Substitutions in a minibinder against a bacterial HTH cro/C1-type domain-containing protein

The starting design is a 91-residue minibinder that sits with its fourth and fifth helices and one loop against its target, a bacterial HTH cro/C1-type domain-containing protein. All structures and effects on binding described here are computed predictions, not laboratory measurements.

Target sequence: MLFRRIRDLREDKDLNQSAIAGYLGIDQSTYSGYELGKVNVPIEALMKLADFHAVSLDYLTGRTNVKQAYPKE

Starting binder sequence: PSKESVKEKLYSVYKENADLLNKLSEEEVDKLLSIIMSYKDKVKGKSPQEIQKLAEEALKELKALGIADDKTEKSFFNMFLFAFFFLQANQ

This is the structural model for those sequences.
Amino acid sequence: MLFRRIRDLREDKDLNQSAIAGYLGIDQSTYSGYELGKVNVPIEALMKLADFHAVSLDYLTGRTNVKQAYPKE
Amino acid sequence: PSKESVKEKLYSVYKENADLLNKLSEEEVDKLLSIIMSYKDKVKGKSPQEIQKLAEEALKELKALGIADDKTEKSFFNMFLFAFFFLQANQ
């Protein structure tokens, strides 16, 4: 399954894949597979990516166009 | 993690980091590593946004030393992010 916003958010910040792969604790080839939709993204990785980009999980996965993260309280 | 373990990770895990370091003198690499290690305690418990701000601070220090410039700043910023997340994960 492809989540286009994963790559879009990274490119918008001019980050390379290795920086985010390092944050996730995975190798760059696995992270590249997430961006290309070649491997399923584990829910923990999606949650970490939402935190990294300061967006909601619904925004990251395309269920909303509202970018702002939900309050955690 | 030690200064030497961070150096090993920068040279071994991602080619982009190794290529960036290979363009620097031994003295410049040592100054870069010293900057990274000065953030070792600062990265503890920080959010990803806070780590990104710390990487911006480290980049300014590296530019002040003349090691990074406008052409290399994005590359060094990404290297600091990698190093700071590595330091945070290995506390």

Along binder helix 5, Lys74 forms a salt bridge with target Asp14, Phe77 rests on target Leu15, and Leu81 meets target Ala19. Asn78 lies against target Leu15 and Asn16, hydrogen bonding to the backbone of the latter. Phe85 and, from helix 4, Pro48 both contact target Tyr23 and Phe52, while Gln49 bonds to the backbone of target Asp51 and Phe52. The binder loop supplies Tyr14, which covers target Ser18, Ala21 and Gln28 and bonds to the backbone of target Ile26.

Each variant is compared with the parent sequence, meaning the best design up to that point. Substitutions are always in the binder, and target residues are labelled as such.

(1) Variant p.Asn78Arg is predicted to be affinity-lowering. In the parent sequence, the short amide of Asn78 fits against target Leu15 and Asn16 within reach of the target backbone. The variant cannot be placed reliably on the target, so its contacts are unknown, but the much longer arginine probably suits this close approach poorly. Asn78 is retained.

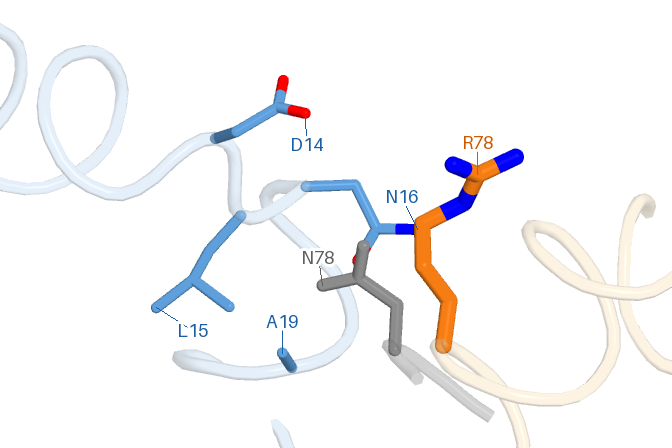
Substitution p.Asn78Arg, with the old side chain in gray, the new one in orange, and target Asp14, Leu15, Asn16 and Ala19 in blue. Each close-up shows one of several predicted models, with close polar atoms joined by dashes; some don't hold up in repeat predictions, and the text doesn't count them.

(2) Predicted affinity for the p.Phe85Val variant goes down. Phe85 extends from helix 5 to the rings of target Tyr23 and Phe52, whereas the valine variant has no dependable binding geometry. Valine is also hydrophobic, but is likely too short to reach this aromatic pair. The substitution is set aside.

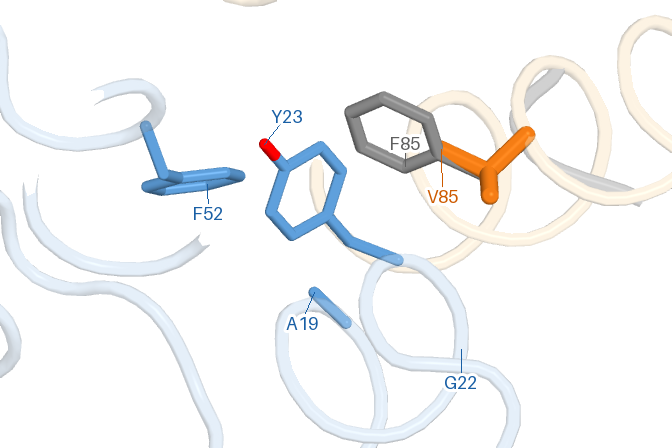
Variant p.Phe85Val laid onto the earlier design's pose, with target Ala19, Gly22, Tyr23 and Phe52.

(3) With p.Val13Ser and p.Gln52Met, the binder is expected to bind the target more readily. Position 13, in helix 1, has no persistent target contact before or after. In helix 4, Gln52 only grazes target Lys13 and Phe52, while Met52 settles against target Phe52. A flexible, nonpolar side chain meeting an aromatic ring is a plausible source of the gain, although neither substitution is tested alone. Both enter the parent sequence.

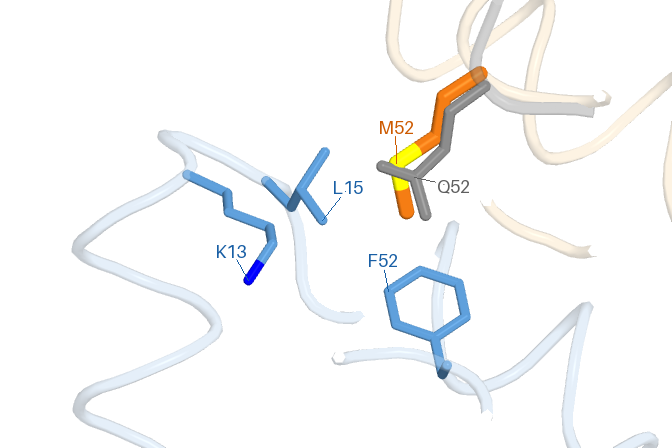
Substitution p.Gln52Met beside target Lys13, Leu15 and Phe52.

(4) Variant p.Met52Arg is modelled as strongly affinity-lowering. Arginine lies along target Lys13 and hydrogen bonds to the backbone of target Phe52, but gives up methionine's packing against that residue. The new bond apparently cannot offset the lost nonpolar contact and the approach of two positive side chains. Met52 stays.

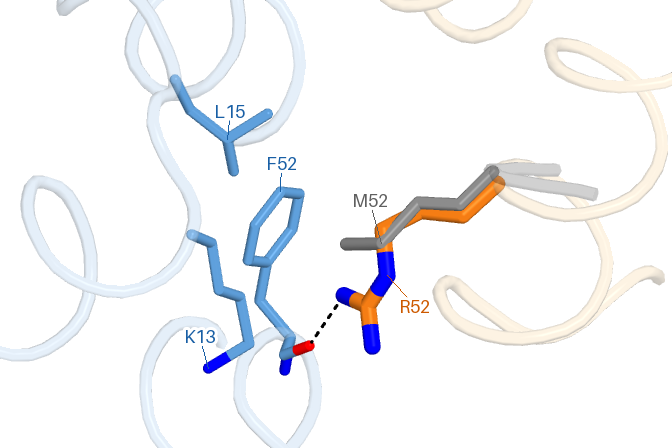
Substitution p.Met52Arg beside target Lys13, Leu15 and Phe52.

(5) Predicted affinity for the p.Gln49Leu variant falls sharply. Gln49 ties helix 4 to the backbone of target Asp51 and Phe52. The leucine side chain cannot form hydrogen bonds and finds no lasting contact in their place, which suggests that this position depends on a polar group. Gln49 is kept.

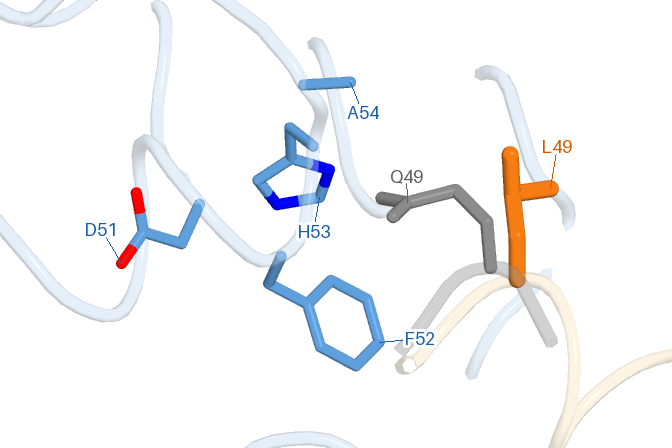
Substitution p.Gln49Leu with target Asp51, Phe52, His53 and Ala54.

(6) Carrying p.Pro48Gly, the binder is predicted to bind far less readily. The proline ring in helix 4 nestles against target Tyr23 and Phe52, and without it the binder's placement is uncertain. Glycine removes the packing surface and loosens the backbone, either of which could account for the loss. The parent sequence is unchanged.

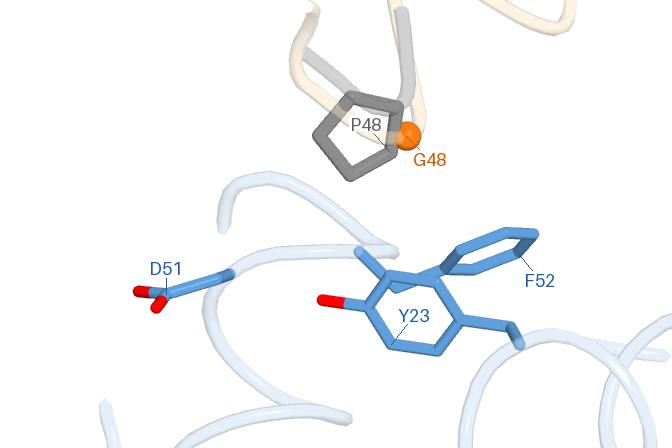
Substitution p.Pro48Gly with target Tyr23, Asp51 and Phe52.

(7) Variant p.Pro48Met is computed to be strongly affinity-lowering. Again, no well-defined arrangement replaces the proline's contacts with target Tyr23 and Phe52. Since methionine offers ample nonpolar surface, the site seems to need the compact shape or rigidity of proline, which is retained.

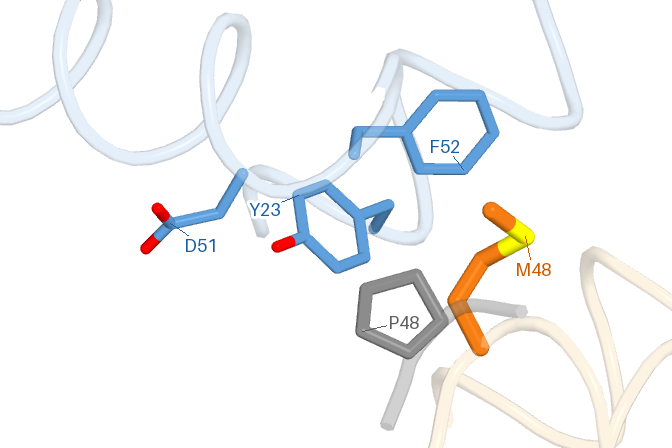
Substitution p.Pro48Met with target Tyr23, Asp51 and Phe52.

(8) Predicted affinity for the variant combining p.Tyr14Gln and p.Glu16Asn stays about the same. Gln14 touches and hydrogen bonds to target Ser18, but lacks tyrosine's contacts with target Ala21, Ile26 and Gln28. Position 16, in helix 2, only skims the target in either form. Elsewhere, binder Asn78 gains a bond to the backbone of target Asp14, and binder Phe82 reaches target Ser18. These gains may balance the losses. Neither substitution is carried forward.

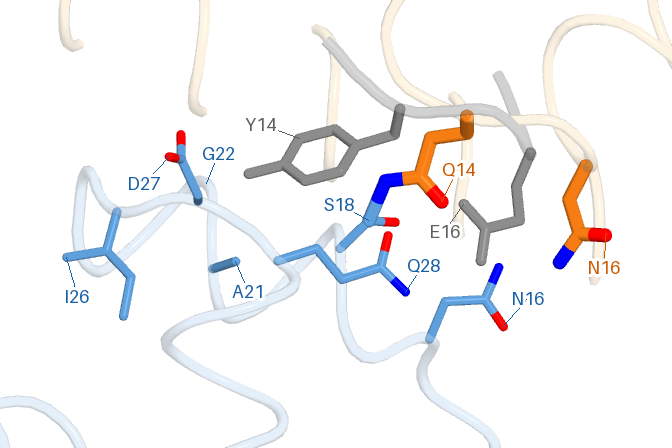
Substitutions p.Tyr14Gln and p.Glu16Asn near target Asn16, Ser18, Ala21, Ile26 and Gln28.

(9) With p.Tyr14Phe and p.Met52His, the binder is expected to bind much less readily. Phe14 still covers target Ser18, Ala21 and Gln28, but has no hydroxyl to bond with the backbone of target Ile26. His52 leaves target Phe52 and merely brushes target Leu15. Each change removes an interaction, and their shares of the loss cannot be separated. Both are discarded.

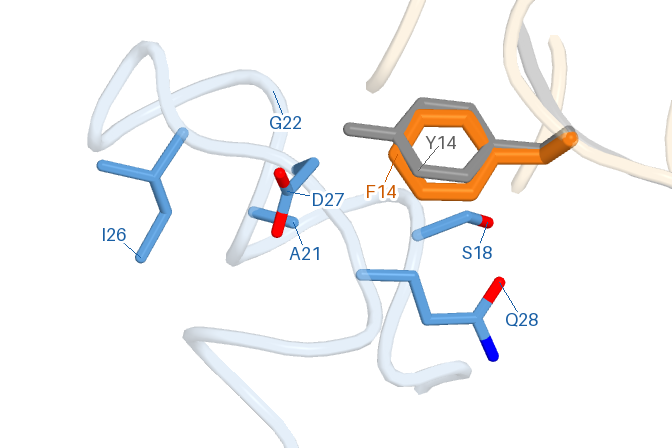
Substitution p.Tyr14Phe near target Ser18, Ala21, Ile26 and Gln28.

(10) Predicted affinity for the p.Phe82Val variant goes up. Phe82, in helix 5, leans on target Gly22, whereas valine contacts target Ser18, one turn earlier in the same target helix. That face carries small residues, and a compact side chain may let the two helices sit together more comfortably, though the exchange of contacts alone does not explain the gain. Val82 joins the parent sequence.

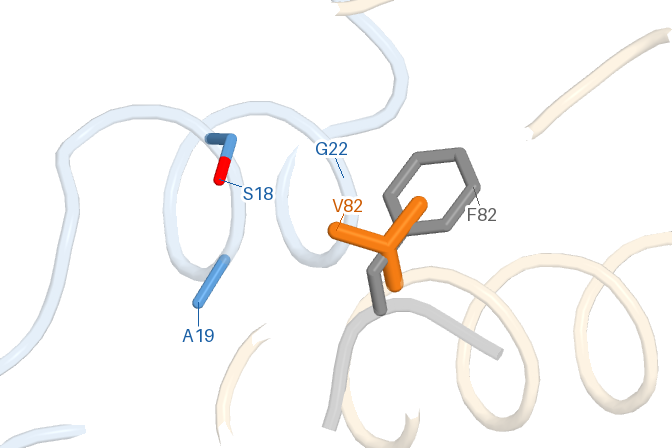
Substitution p.Phe82Val facing target Ser18, Ala19 and Gly22.

(11) Variant p.Phe85Tyr is predicted to be affinity-lowering. Tyrosine preserves the contacts with target Tyr23 and Phe52 and adds one with target Gly22, so lost contacts are not the explanation. One possibility is that its hydroxyl becomes partly buried without a hydrogen-bond partner. Phe85 remains.

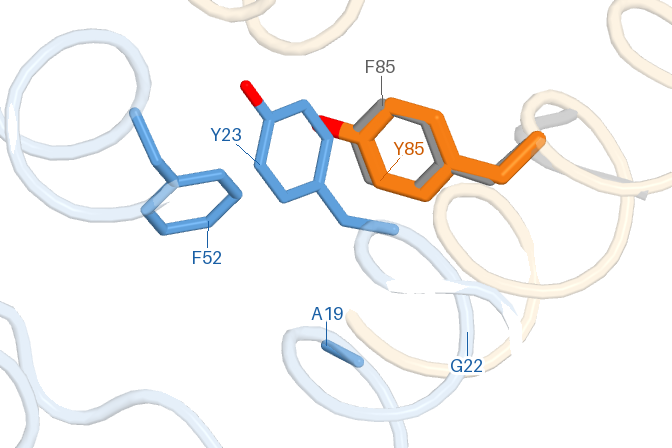
Substitution p.Phe85Tyr with target Ala19, Gly22, Tyr23 and Phe52.

(12) Bearing p.Tyr14Leu and p.Pro48Met, the binder is modelled as binding far less readily. In the current parent sequence, Tyr14 covers target Ser18, Ala21 and Gln28 and bonds to the backbone of target Gly22, while Pro48 meets target Tyr23 and Phe52. The variant yields no trustworthy complex. Given variant 7, the loss of proline could be sufficient, leaving the effect of leucine unresolved. Neither change is kept.

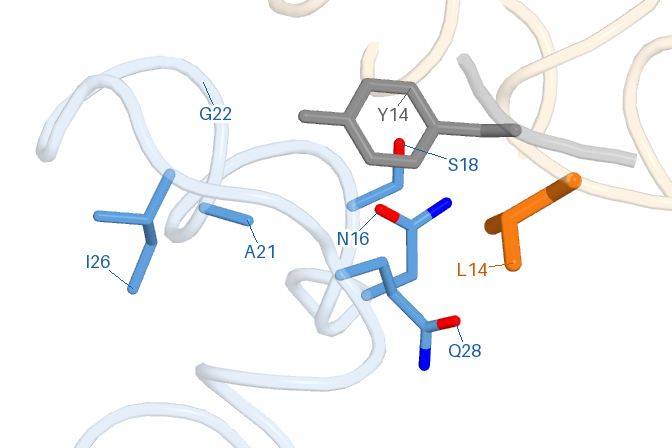
Substitution p.Tyr14Leu near target Ser18, Ala21, Gly22 and Gln28.

(13) The variant with p.Asn78Arg and p.Val82Phe is computed to be strongly affinity-lowering. Arg78 forms a salt bridge and a backbone hydrogen bond with target Asp14 and still touches target Asn16, but loses the bond to that residue and the contact with target Leu15. Phe82 scarcely reaches target Ser18, where valine rests. Each residue is also disfavored in a single comparison (variants 1 and 10), so both probably contribute. The parent sequence stands.

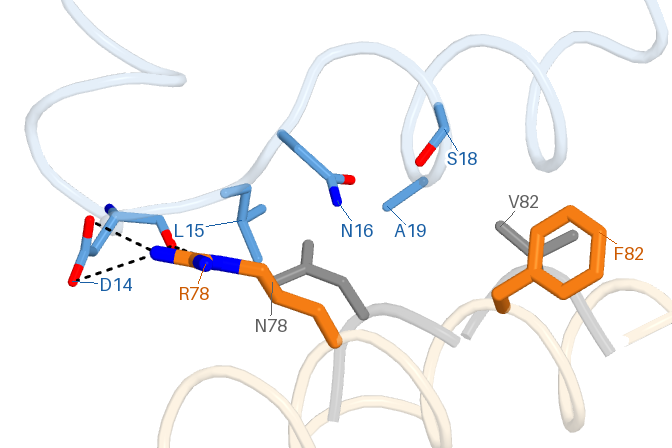
Substitutions p.Asn78Arg and p.Val82Phe with target Asp14, Leu15, Asn16, Ser18 and Ala19.

(14) Predicted affinity for the variant pairing p.Tyr14Trp with p.Val82Ala drops steeply. Of tyrosine's partners, Trp14 keeps only target Ser18, and Ala82 makes just glancing contact with target Ser18, Ala19 and Gly22. Binder Lys15 and Glu16 pick up target Gln28 and Asn16, respectively, but binder Gln49 loses its hydrogen bonds and Phe77 leaves target Leu15. A bulkier loop residue combined with a smaller helix residue may shift the whole binder. Both substitutions are dropped.

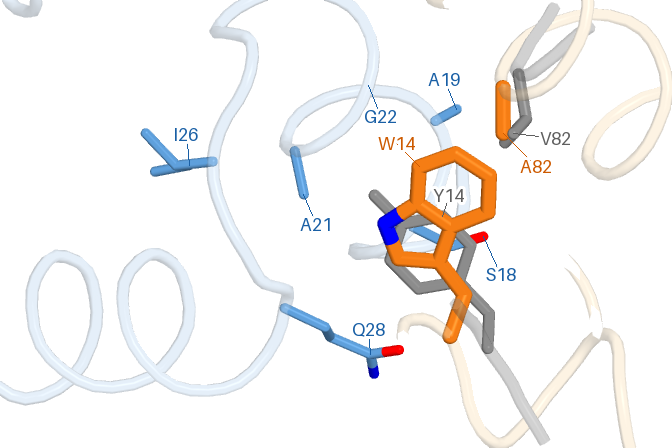
Substitutions p.Tyr14Trp and p.Val82Ala near target Ser18, Ala19, Ala21, Gly22 and Gln28.

(15) With p.Pro48Leu, the binder is expected to bind much less readily. Leucine holds on to target Phe52 but not target Tyr23. Nearby, binder Gln49 loses its bonds to the target backbone, and Met52 parts from target Phe52. Proline thus appears to help seat this whole stretch of helix 4, and it stays in the parent sequence.

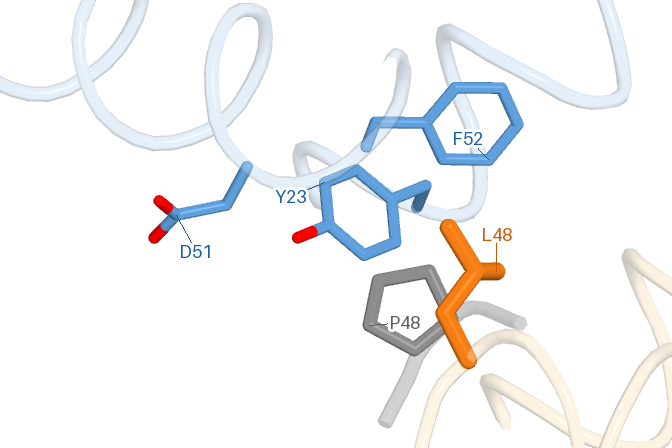
Substitution p.Pro48Leu with target Tyr23, Asp51 and Phe52.

(16) Variant p.Ala89Gln is predicted to be affinity-enhancing. Ala89, near the end of helix 5, makes no sustained contact with the target. The longer glutamine reaches the backbone of target Gly22 and Tyr23 and hydrogen bonds to both. Backbone groups near a helix end often lack partners within the helix, which may be why an amide suits this spot. Gln89 is carried forward.

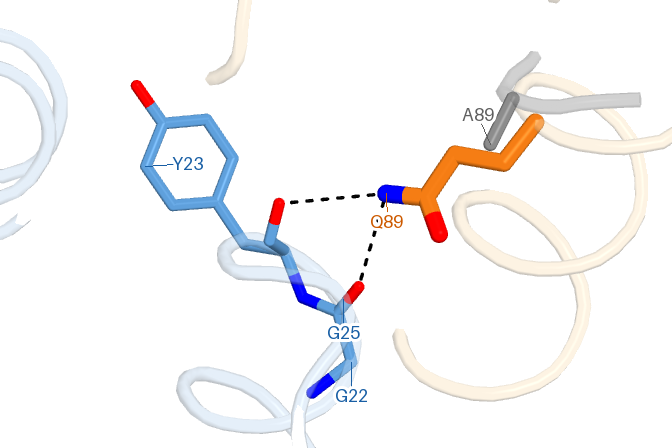
Substitution p.Ala89Gln with target Gly22, Tyr23 and Gly25.

(17) Predicted affinity for the p.Asn78Tyr variant goes down markedly. Tyrosine still lies against target Leu15 and Asn16, but its backbone hydrogen bond goes to target Asp14 instead of target Asn16. Binder Tyr14 and Glu16 also lose their contacts with target Asn16, and binder Gln49 its bond to target Asp51. The large ring likely displaces the binder enough to disturb distant contacts. Asn78 is retained.

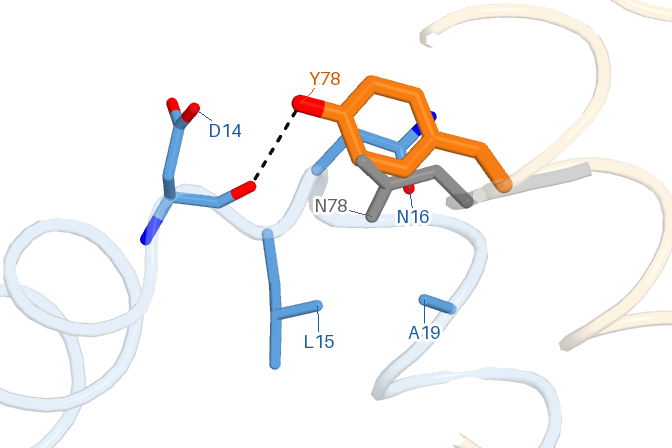
Substitution p.Asn78Tyr with target Asp14, Leu15, Asn16 and Ala19.

(18) Carrying p.Tyr14Asn and p.Asn78Ser, the binder is predicted to bind far less readily. Asn14 touches and bonds to target Ser18 but lacks tyrosine's reach to target Asn16 and Gln28. Ser78 loses the backbone bond to target Asn16 and only skirts the surrounding residues. Variant 8 tolerates similar contacts at position 14, hinting that the short serine is the larger problem, although it is not tested alone. Neither substitution is adopted.

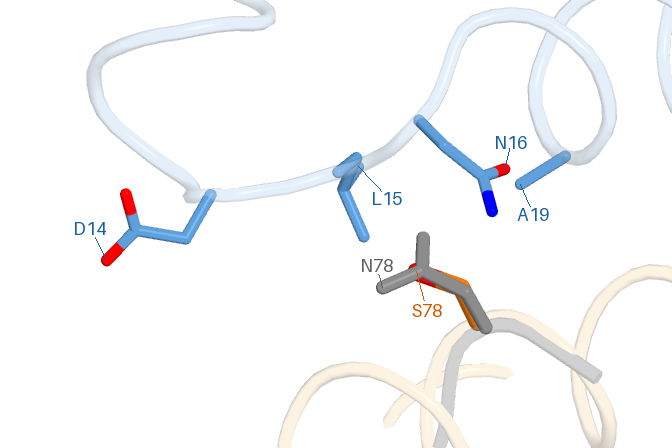
Substitution p.Asn78Ser with target Asp14, Leu15, Asn16 and Ala19.

The best design overall is variant 16, which carries p.Val13Ser, p.Gln52Met, p.Phe82Val and p.Ala89Gln. Its predicted binding is far better than that of the starting design, and its interface is modelled with confidence.

Final binder sequence: PSKESVKEKLYSSYKENADLLNKLSEEEVDKLLSIIMSYKDKVKGKSPQEIMKLAEEALKELKALGIADDKTEKSFFNMFLVAFFFLQQNQ

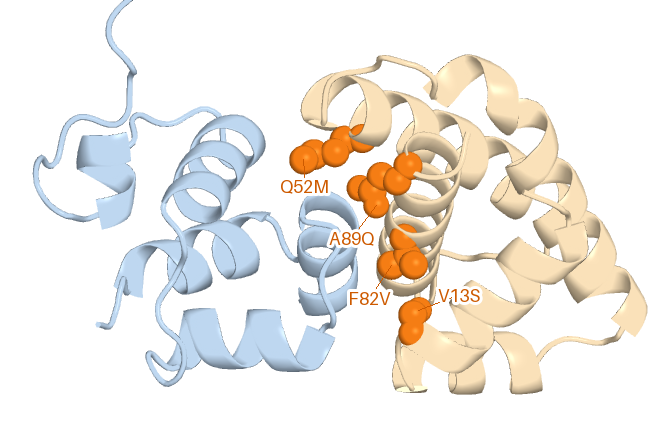
The whole final complex, with the target in pale blue, the binder in pale orange, and side chains that differ from the start as orange spheres.

Against this target, the predictions favor closely fitted nonpolar side chains around target Tyr23 and Phe52: proline at binder position 48, methionine at 52 and phenylalanine at 85. They also favor amides that reach the target backbone, namely glutamine at 49 and 89 and asparagine at 78. Compact valine is preferred to phenylalanine at 82, opposite target Ser18. Tyrosine serves at 14, although glutamine does about as well when paired with asparagine at 16. Binder Lys74, Phe77 and Leu81 supply a salt bridge and nonpolar packing, but no variant tests them.

The predictions disfavor replacing Pro48 with glycine, methionine or leucine, shortening or hydroxylating Phe85, and placing leucine at 49, arginine at 52 or a bulky residue at 78. A new hydrogen bond or salt bridge generally fails to improve predicted binding when it displaces an existing contact, whereas bonds added from a previously unengaged position, as at 89, are favored.